Substitutions in a nanobody directed against toxin ParE1

A helical phenylalanine, flanked by other nonpolar side chains and ringed by charged ones, marked the centre of the site studied on toxin ParE1 from Planktotalea frisia. The binder was a nanobody of 122 residues. All structures and effects on binding were computed, and none was measured.

Target sequence: MSSFFVSDAASLRINEIYRCTRKTWGDPQARKYILGLFDLFDQLARRERPWRVIPAEFGVQGYFTQYEKHFLFWRKRKDGGISILSILAQNMDVANHLSSDAK

Starting nanobody: EVQLQASGGGFVQPGGSLRLSCAASGATLSTYTPGWFRQAPGKEREFVSAITRSGGTSHYYADSVKGRFTISRDNSKNTVYLQMNSLRAEDTATYYCAWLEGGFGPSAQMYWGQGTQVTVSS

Predicted starting complex, target first:
Amino acid sequence: MSSFFVSDAASLRINEIYRCTRKTWGDPQARKYILGLFDLFDQLARRERPWRVIPAEFGVQGYFTQYEKHFLFWRKRKDGGISILSILAQNMDVANHLSSDAK
Amino acid sequence: EVQLQASGGGFVQPGGSLRLSCAASGATLSTYTPGWFRQAPGKEREFVSAITRSGGTSHYYADSVKGRFTISRDNSKNTVYLQMNSLRAEDTATYYCAWLEGGFGPSAQMYWGQGTQVTVSS
């Protein structure tokens, strides 16, 4: 049983984040960023990190957490774990991209 | 000082299997988030898989290896494994393991080791 489940949309975002971080800041930073991201998923699934409610204007029910230069969007699951809906850079059009990823 | 050693690579035919191991001296695996990365000749390094600190069921795989590769950990042996099944020519690469200490953030440290070569060819 997994403590977190990563949606297809979030998985594509993770791949993009890894490639972009590698190109911009190099391999060591990219490796650190992606492993730290998965550790954060686990901490959220165990409710060990703070989170906020997604603002209503974005039209998506759920929570978000800041991770470095990105916002991580997620929901609680009935089995006690979490689903990762999307991961968007803080400078992206969150309203547009989040609603598309969370459908 | 933590040093990681990846091993278990080799030559294998398409469709074959290999099991990679990554062990360390001087560190306790249970406090780290381990992962596997690979780099093919002439290409950029890419992420393969990660397993979280909380257990063997909290893992993630790159799309290119889902269903074929399985990451696992044995804390009693201080070792992380990558079971690679249904190998394809495009899996040919040097495979590297990394362990992230203490979770996330700019102050977290990551340990990295020498890679092990996997060659898939008929």

Numbering was sequential along each chain, without an antibody scheme. In the starting model, that phenylalanine, target F38, lay against nanobody F47, A50 and Y60. The nanobody framework also covered target Y18, I34 and L35, CDR2 met the target's N-terminus and D42, and CDR3 ran past target K32. Each variant carried a substitution in the nanobody and was compared with the parent, meaning the best design up to that point.

1. S54→Q replaced a CDR2 serine that hydrogen bonded to target D42. The variant was predicted to be a weaker binder than the parent. Q54 found no stable partner, although nanobody R45 gained a backbone hydrogen bond to target Y18. The longer glutamine probably could not place its polar group where the serine hydroxyl had been.

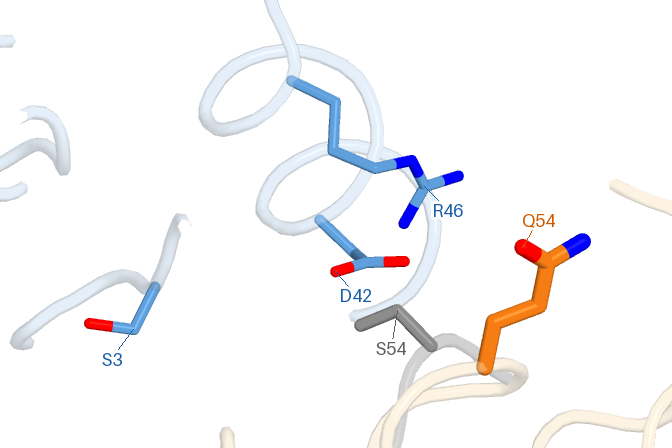
S54→Q beside target S3, D42 and R46, with the old side chain in gray, the new one in orange and target residues in blue. These views use one predicted model apiece and draw its polar contacts as dashes; a bond that most other predictions lack is treated as absent in the text.

2. S58→K altered a CDR2 residue that hydrogen bonded to target S3 and rested against F4. The substitution made for a much worse binder in the prediction. No reliable complex was obtained, so new contacts could not be assigned. A long, charged lysine may have been hard to accommodate so close to the target's N-terminal segment.

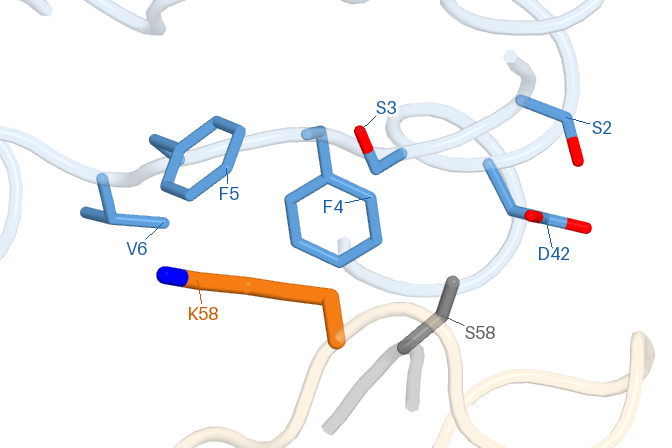
S58→K with target residues S2 to V6 and D42.

3. M110→D exchanged a CDR3 methionine that lay against target R31 and K32. Modelling indicated improved binding, and the variant became the parent. D110 formed a salt bridge with R31 and stayed in contact with K32. A carboxylate plausibly suited this basic patch by adding charge complementarity to the existing contact.

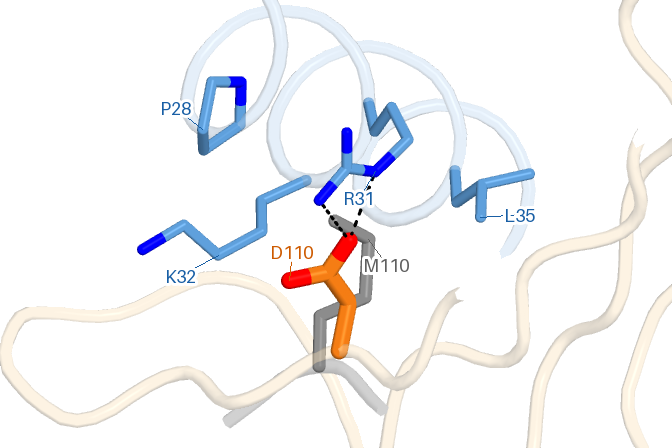
M110→D among target P28, R31, K32 and L35.

4. A50→L enlarged a CDR2 alanine that sat against target F38. Following this change, the nanobody was expected to bind far more weakly. The variant could not be placed on the target with confidence. Leucine is chemically well matched to an aromatic ring, so the likely difficulty was a lack of room.

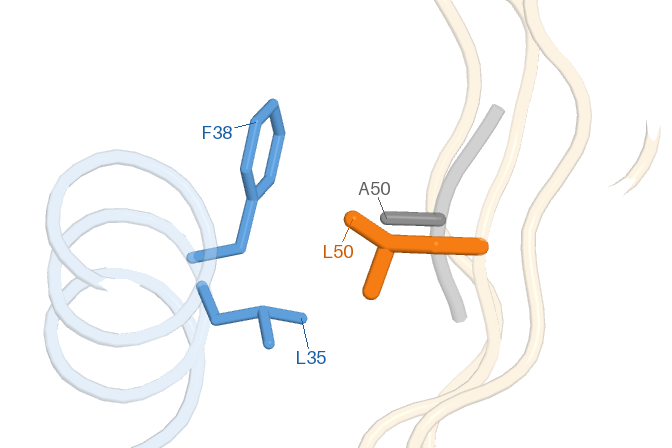
A50→L next to target L35 and F38.

5. A108→G removed a CDR3 methyl group at a position that only grazed target K32 in the parent. The computed consequence for complex formation was a gain, and the substitution was carried forward. G108 remained peripheral, but the loop's contacts shifted. Nanobody G103 gained a backbone hydrogen bond to target D39, and P106 gained both packing and a backbone hydrogen bond with target K32, while F104 lost its packing with target Q29, K32 and Y33. The backbone freedom of glycine may have let CDR3 settle differently.

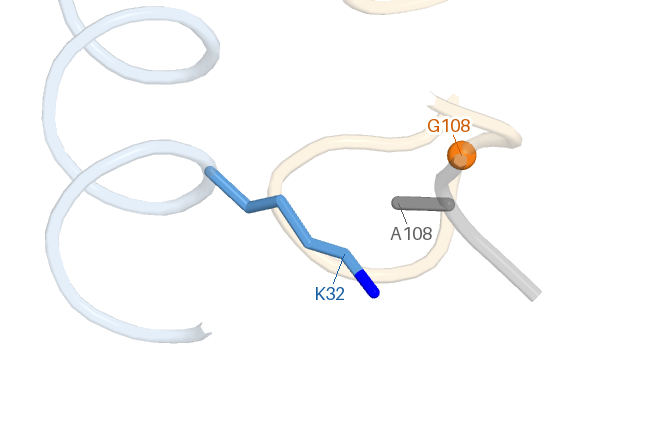
A108→G near target K32.

6. L100→F changed a CDR3 leucine that packed against target K32 and L35. The variant was a weaker predicted binder than the parent. F100 kept these contacts and also reached target G36. Elsewhere, nanobody R45 gained a salt bridge to target D27 and Y60 a hydrogen bond to target N15, while P106 lost its hydrogen bond to K32. The ring may have disturbed the loop's fit against the helix despite the added contacts.

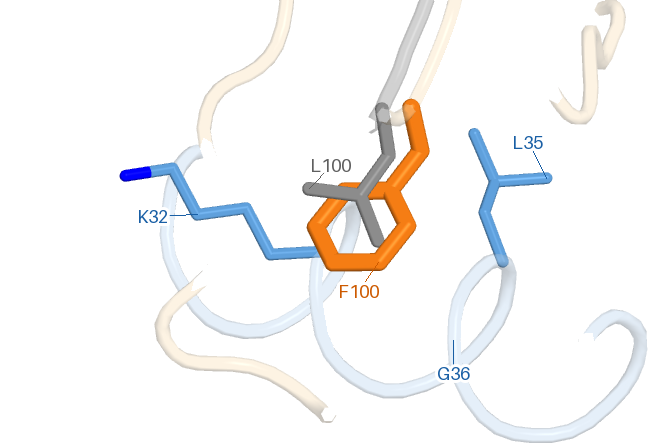
L100→F against target K32, L35 and G36.

7. G35→R added a side chain to a CDR1 glycine that made only marginal contact with target L35. This made for a far worse binder in the model. No dependable binding mode emerged. Arginine would probably have crowded the target helix and brought positive charge near its R31 and K32.

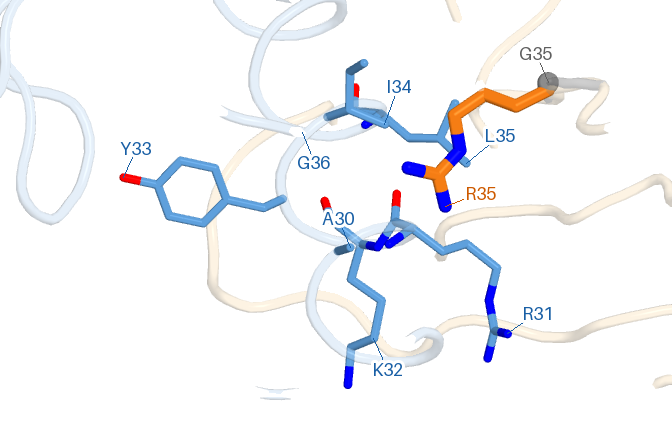
G35→R laid onto the parent's pose, with target residues A30 to G36.

8. D110→L replaced the aspartate that paired with target R31 and touched K32. The calculation indicated impaired binding. L110 merely brushed target P28, R31, K32 and L35. Among other shifts, nanobody G103 and P106 lost their backbone hydrogen bonds to the target, while T52 gained a hydrogen bond to target D42. The branched leucine apparently offered neither the charge pairing of aspartate nor the packing seen with methionine.

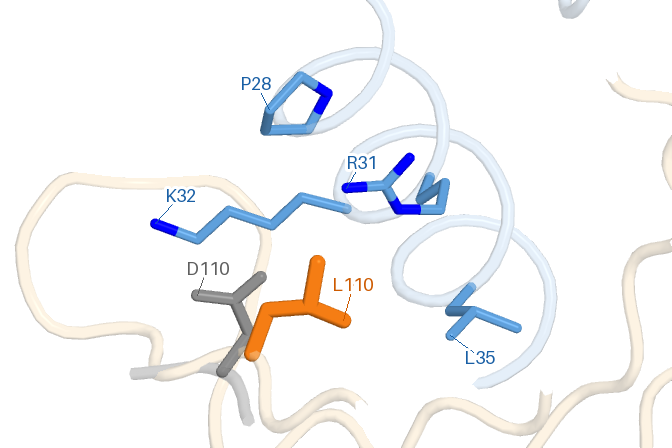
D110→L among target P28, R31, K32 and L35.

9. T33→Q lengthened a CDR1 threonine that contacted target L35 and hydrogen bonded to D39. Afterwards, the nanobody was predicted to bind much more weakly. The model gave no trustworthy arrangement of the two proteins. Threonine offers a methyl and a hydroxyl close to the backbone, a compact combination that glutamine probably could not reproduce between these nonpolar and acidic neighbours.

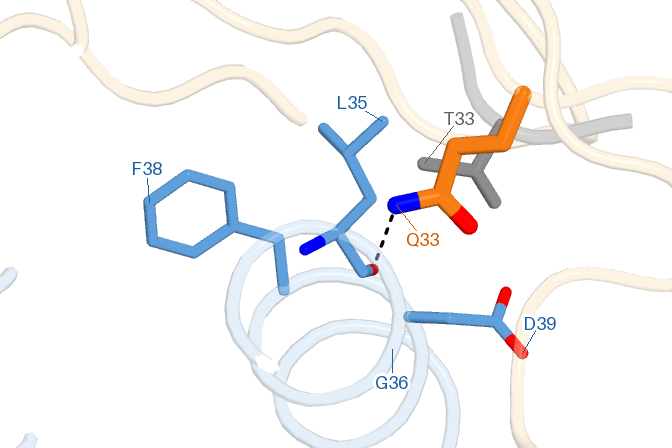
T33→Q with target L35, G36, F38 and D39.

10. A50→D put an acidic residue in place of the alanine facing target F38. The predicted effect on complex formation was a large loss. No well-defined complex resulted. Burying a carboxylate against an aromatic ring would be costly, and together with A50→L, the result suggested that this position needed to be both small and nonpolar.

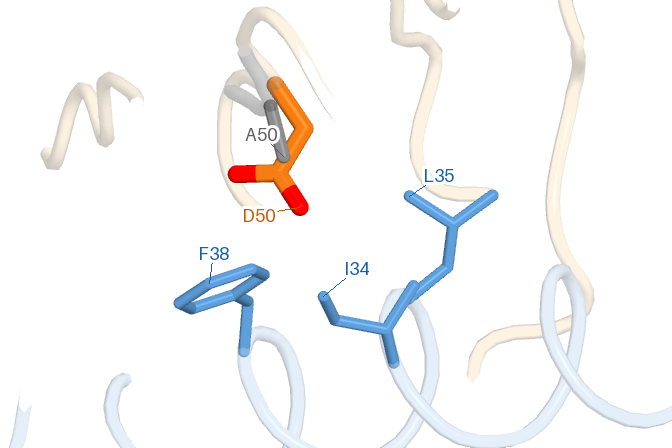
A50→D laid onto the parent's pose, with target I34, L35 and F38.

11. G102→S modified a CDR3 glycine at the fringe of target D39. The variant was computed to be a stronger binder and was adopted as the parent. S102 itself still made little contact with D39. Nanobody T33 gained packing with that aspartate, T52 gained a hydrogen bond to target D42, and R53 switched its salt bridge from target D39 to E48, while P106 lost its hydrogen bond to target K32. The benefit seemed indirect, and the contacts did not establish its cause.

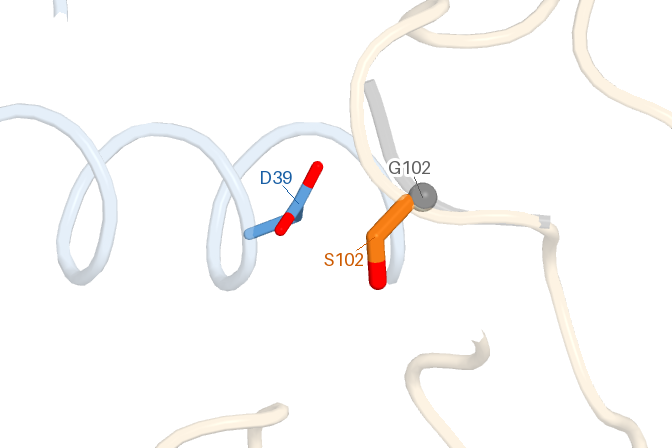
G102→S near target D39.

12. R53→E reversed the charge of a CDR2 arginine that paired with target E48 but also lay close to the like charge of target R46. In the prediction, this made for a much worse binder. The variant had no credible docked position. Any relief of repulsion from R46 was presumably outweighed by losing the salt bridge and placing an acid near target D42 and E48.

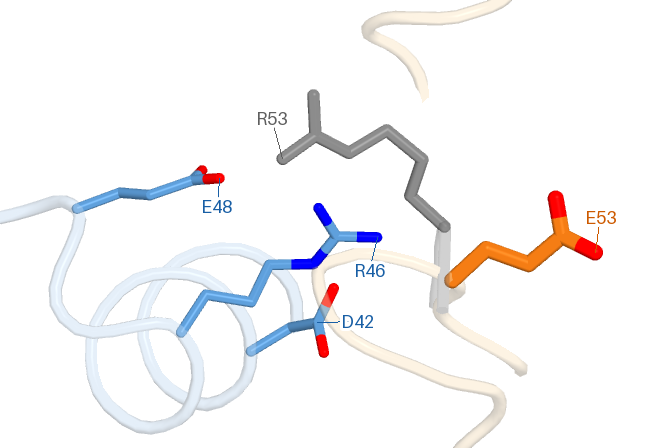
R53→E laid onto the parent's pose, with target D42, R46 and E48.

13. R53→G removed the same side chain, which sat near target R46 and E48, without adding a charge. Modelling indicated severely impaired binding. Again, no confident complex was found. Repulsion by an introduced acid could not explain this result, which suggested that the arginine itself contributed, probably by reaching nearby carboxylates. Glycine may also have loosened CDR2.

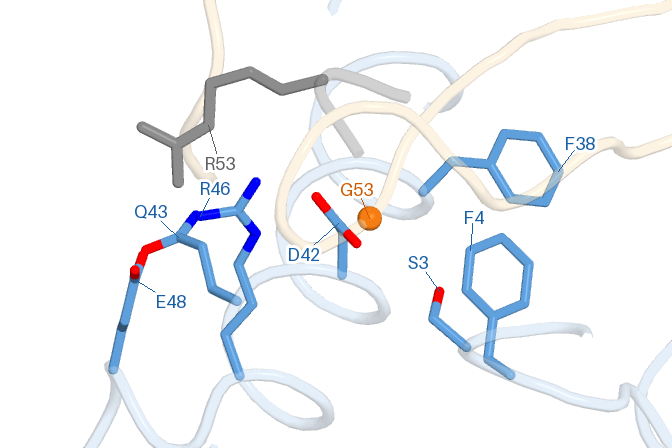
R53→G laid onto the parent's pose, with target residues including F38, D42, R46 and E48.

14. L100→W introduced the largest aromatic side chain where leucine met target K32 and L35. The resulting nanobody was expected to bind far more weakly. W100 kept those contacts and extended to target G36, and nanobody S58 and Y60 gained some packing. However, nanobody T33 lost its packing with target D39, R53 its salt bridge to E48, and S54 its backbone hydrogen bond to D42. As with phenylalanine, excess bulk probably shifted neighbouring parts of the interface.

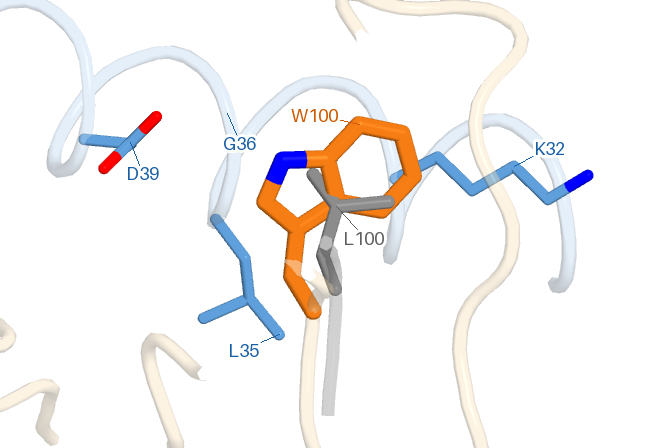
L100→W against target K32, L35, G36 and D39.

15. P106→V replaced a CDR3 proline that contacted target K32, Y33, Y67 and E68. The variant was predicted to be about as effective as the parent, which was retained. V106 kept the packing except with Y67, and both it and nanobody G108 gained backbone hydrogen bonds to K32. A nonpolar residue of similar size appeared sufficient, with the new bonds perhaps offsetting the lost contact and rigidity.

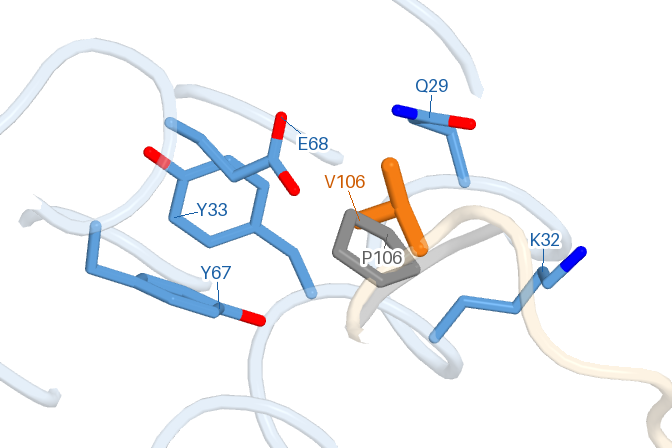
P106→V among target Q29, K32, Y33, Y67 and E68.

16. P34→Y changed a CDR1 proline that scarcely reached target L35. This left the binder essentially unchanged in the model, and the substitution was not kept. Y34 was equally peripheral. Nearby contacts were exchanged: nanobody R53 gained a salt bridge to target D42, for example, while S54 and S58 each lost a hydrogen bond to it. The ring was probably tolerated because it lay outside the contact surface.

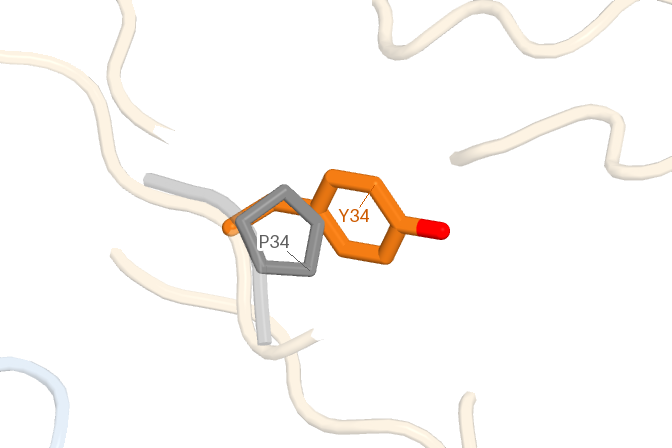
P34→Y, with no target residue close enough to be drawn.

17. D110→M restored the original methionine in place of the aspartate that paired with target R31 and touched K32. The calculation indicated roughly unaltered binding, so the parent stood. M110 packed against both residues, with no changes noted elsewhere. The advantage of aspartate in variant 3 was therefore not reproduced. It may have depended on the state of CDR3, which had since acquired G108 and S102.

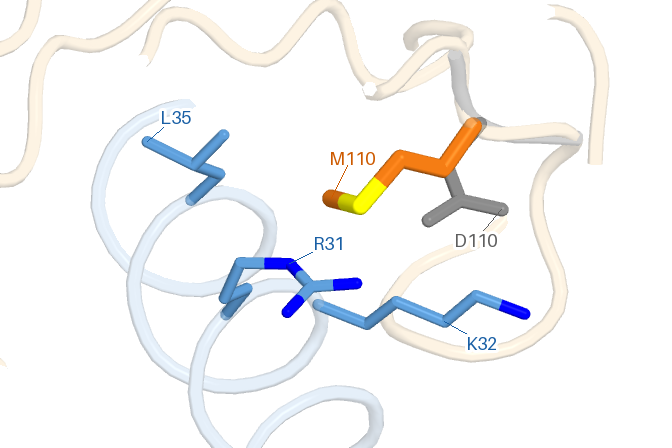
D110→M beside target R31, K32 and L35.

18. S54→D replaced the serine that, in this parent, hydrogen bonded to target D42 and R46. Following the substitution, the nanobody was predicted to bind more weakly. D54 made only a backbone hydrogen bond to R46. Nanobody R53 gained a salt bridge to D42, but T52 lost its hydrogen bond to that residue and its packing with target F38. Aspartate probably repelled D42 and, like glutamine, seemed unable to stand in for the short hydroxyl side chain.

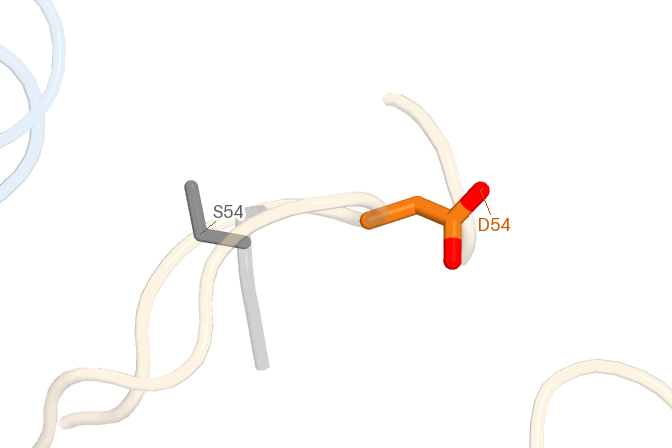
S54→D, shown with the parent laid onto the variant's pose and no target residue close enough to be drawn.

The best design was variant 11, which combined G102→S + A108→G + M110→D. Its interface was modelled with confidence, and its predicted binding was far better than that of the starting nanobody.

Final nanobody: EVQLQASGGGFVQPGGSLRLSCAASGATLSTYTPGWFRQAPGKEREFVSAITRSGGTSHYYADSVKGRFTISRDNSKNTVYLQMNSLRAEDTATYYCAWLESGFGPSGQDYWGQGTQVTVSS

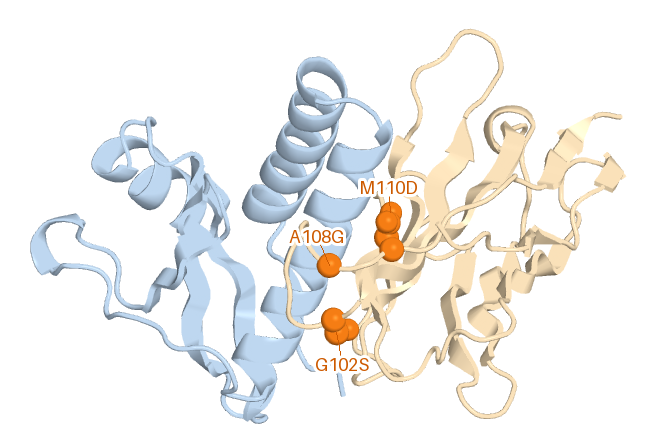
The whole final complex, with the target in pale blue, the nanobody in pale orange and the side chains at substituted positions 102, 108 and 110 as orange spheres.

Overall, the predictions favored a close fit over the nonpolar patch formed by target Y18, I34, L35 and F38. Nanobody F37, F47 and Y60 supplied aromatic cover there, although they were never varied. Around them, the models preferred small, nonpolar alanine at nanobody position 50, glycine at 35, and leucine over aromatic residues at 100.

Along the polar rim, the predictions favored short hydroxyl side chains: nanobody T33 beside target L35 and D39, S54 at target D42 and R46, and S58 at target S3 and D42. Arginine was preferred at nanobody position 53, within reach of the target's acidic residues. Opposite target R31 and K32, position 110 accepted aspartate or, in the final background, methionine, while leucine fared worse. G108 and S102 appeared to help indirectly, and positions 34 and 106 tolerated the replacements tried. The changes to avoid, according to the models, were added bulk in the closely packed centre, charge against target F38, acids near target D42, and loss of the nanobody's short hydrogen-bonding side chains or R53.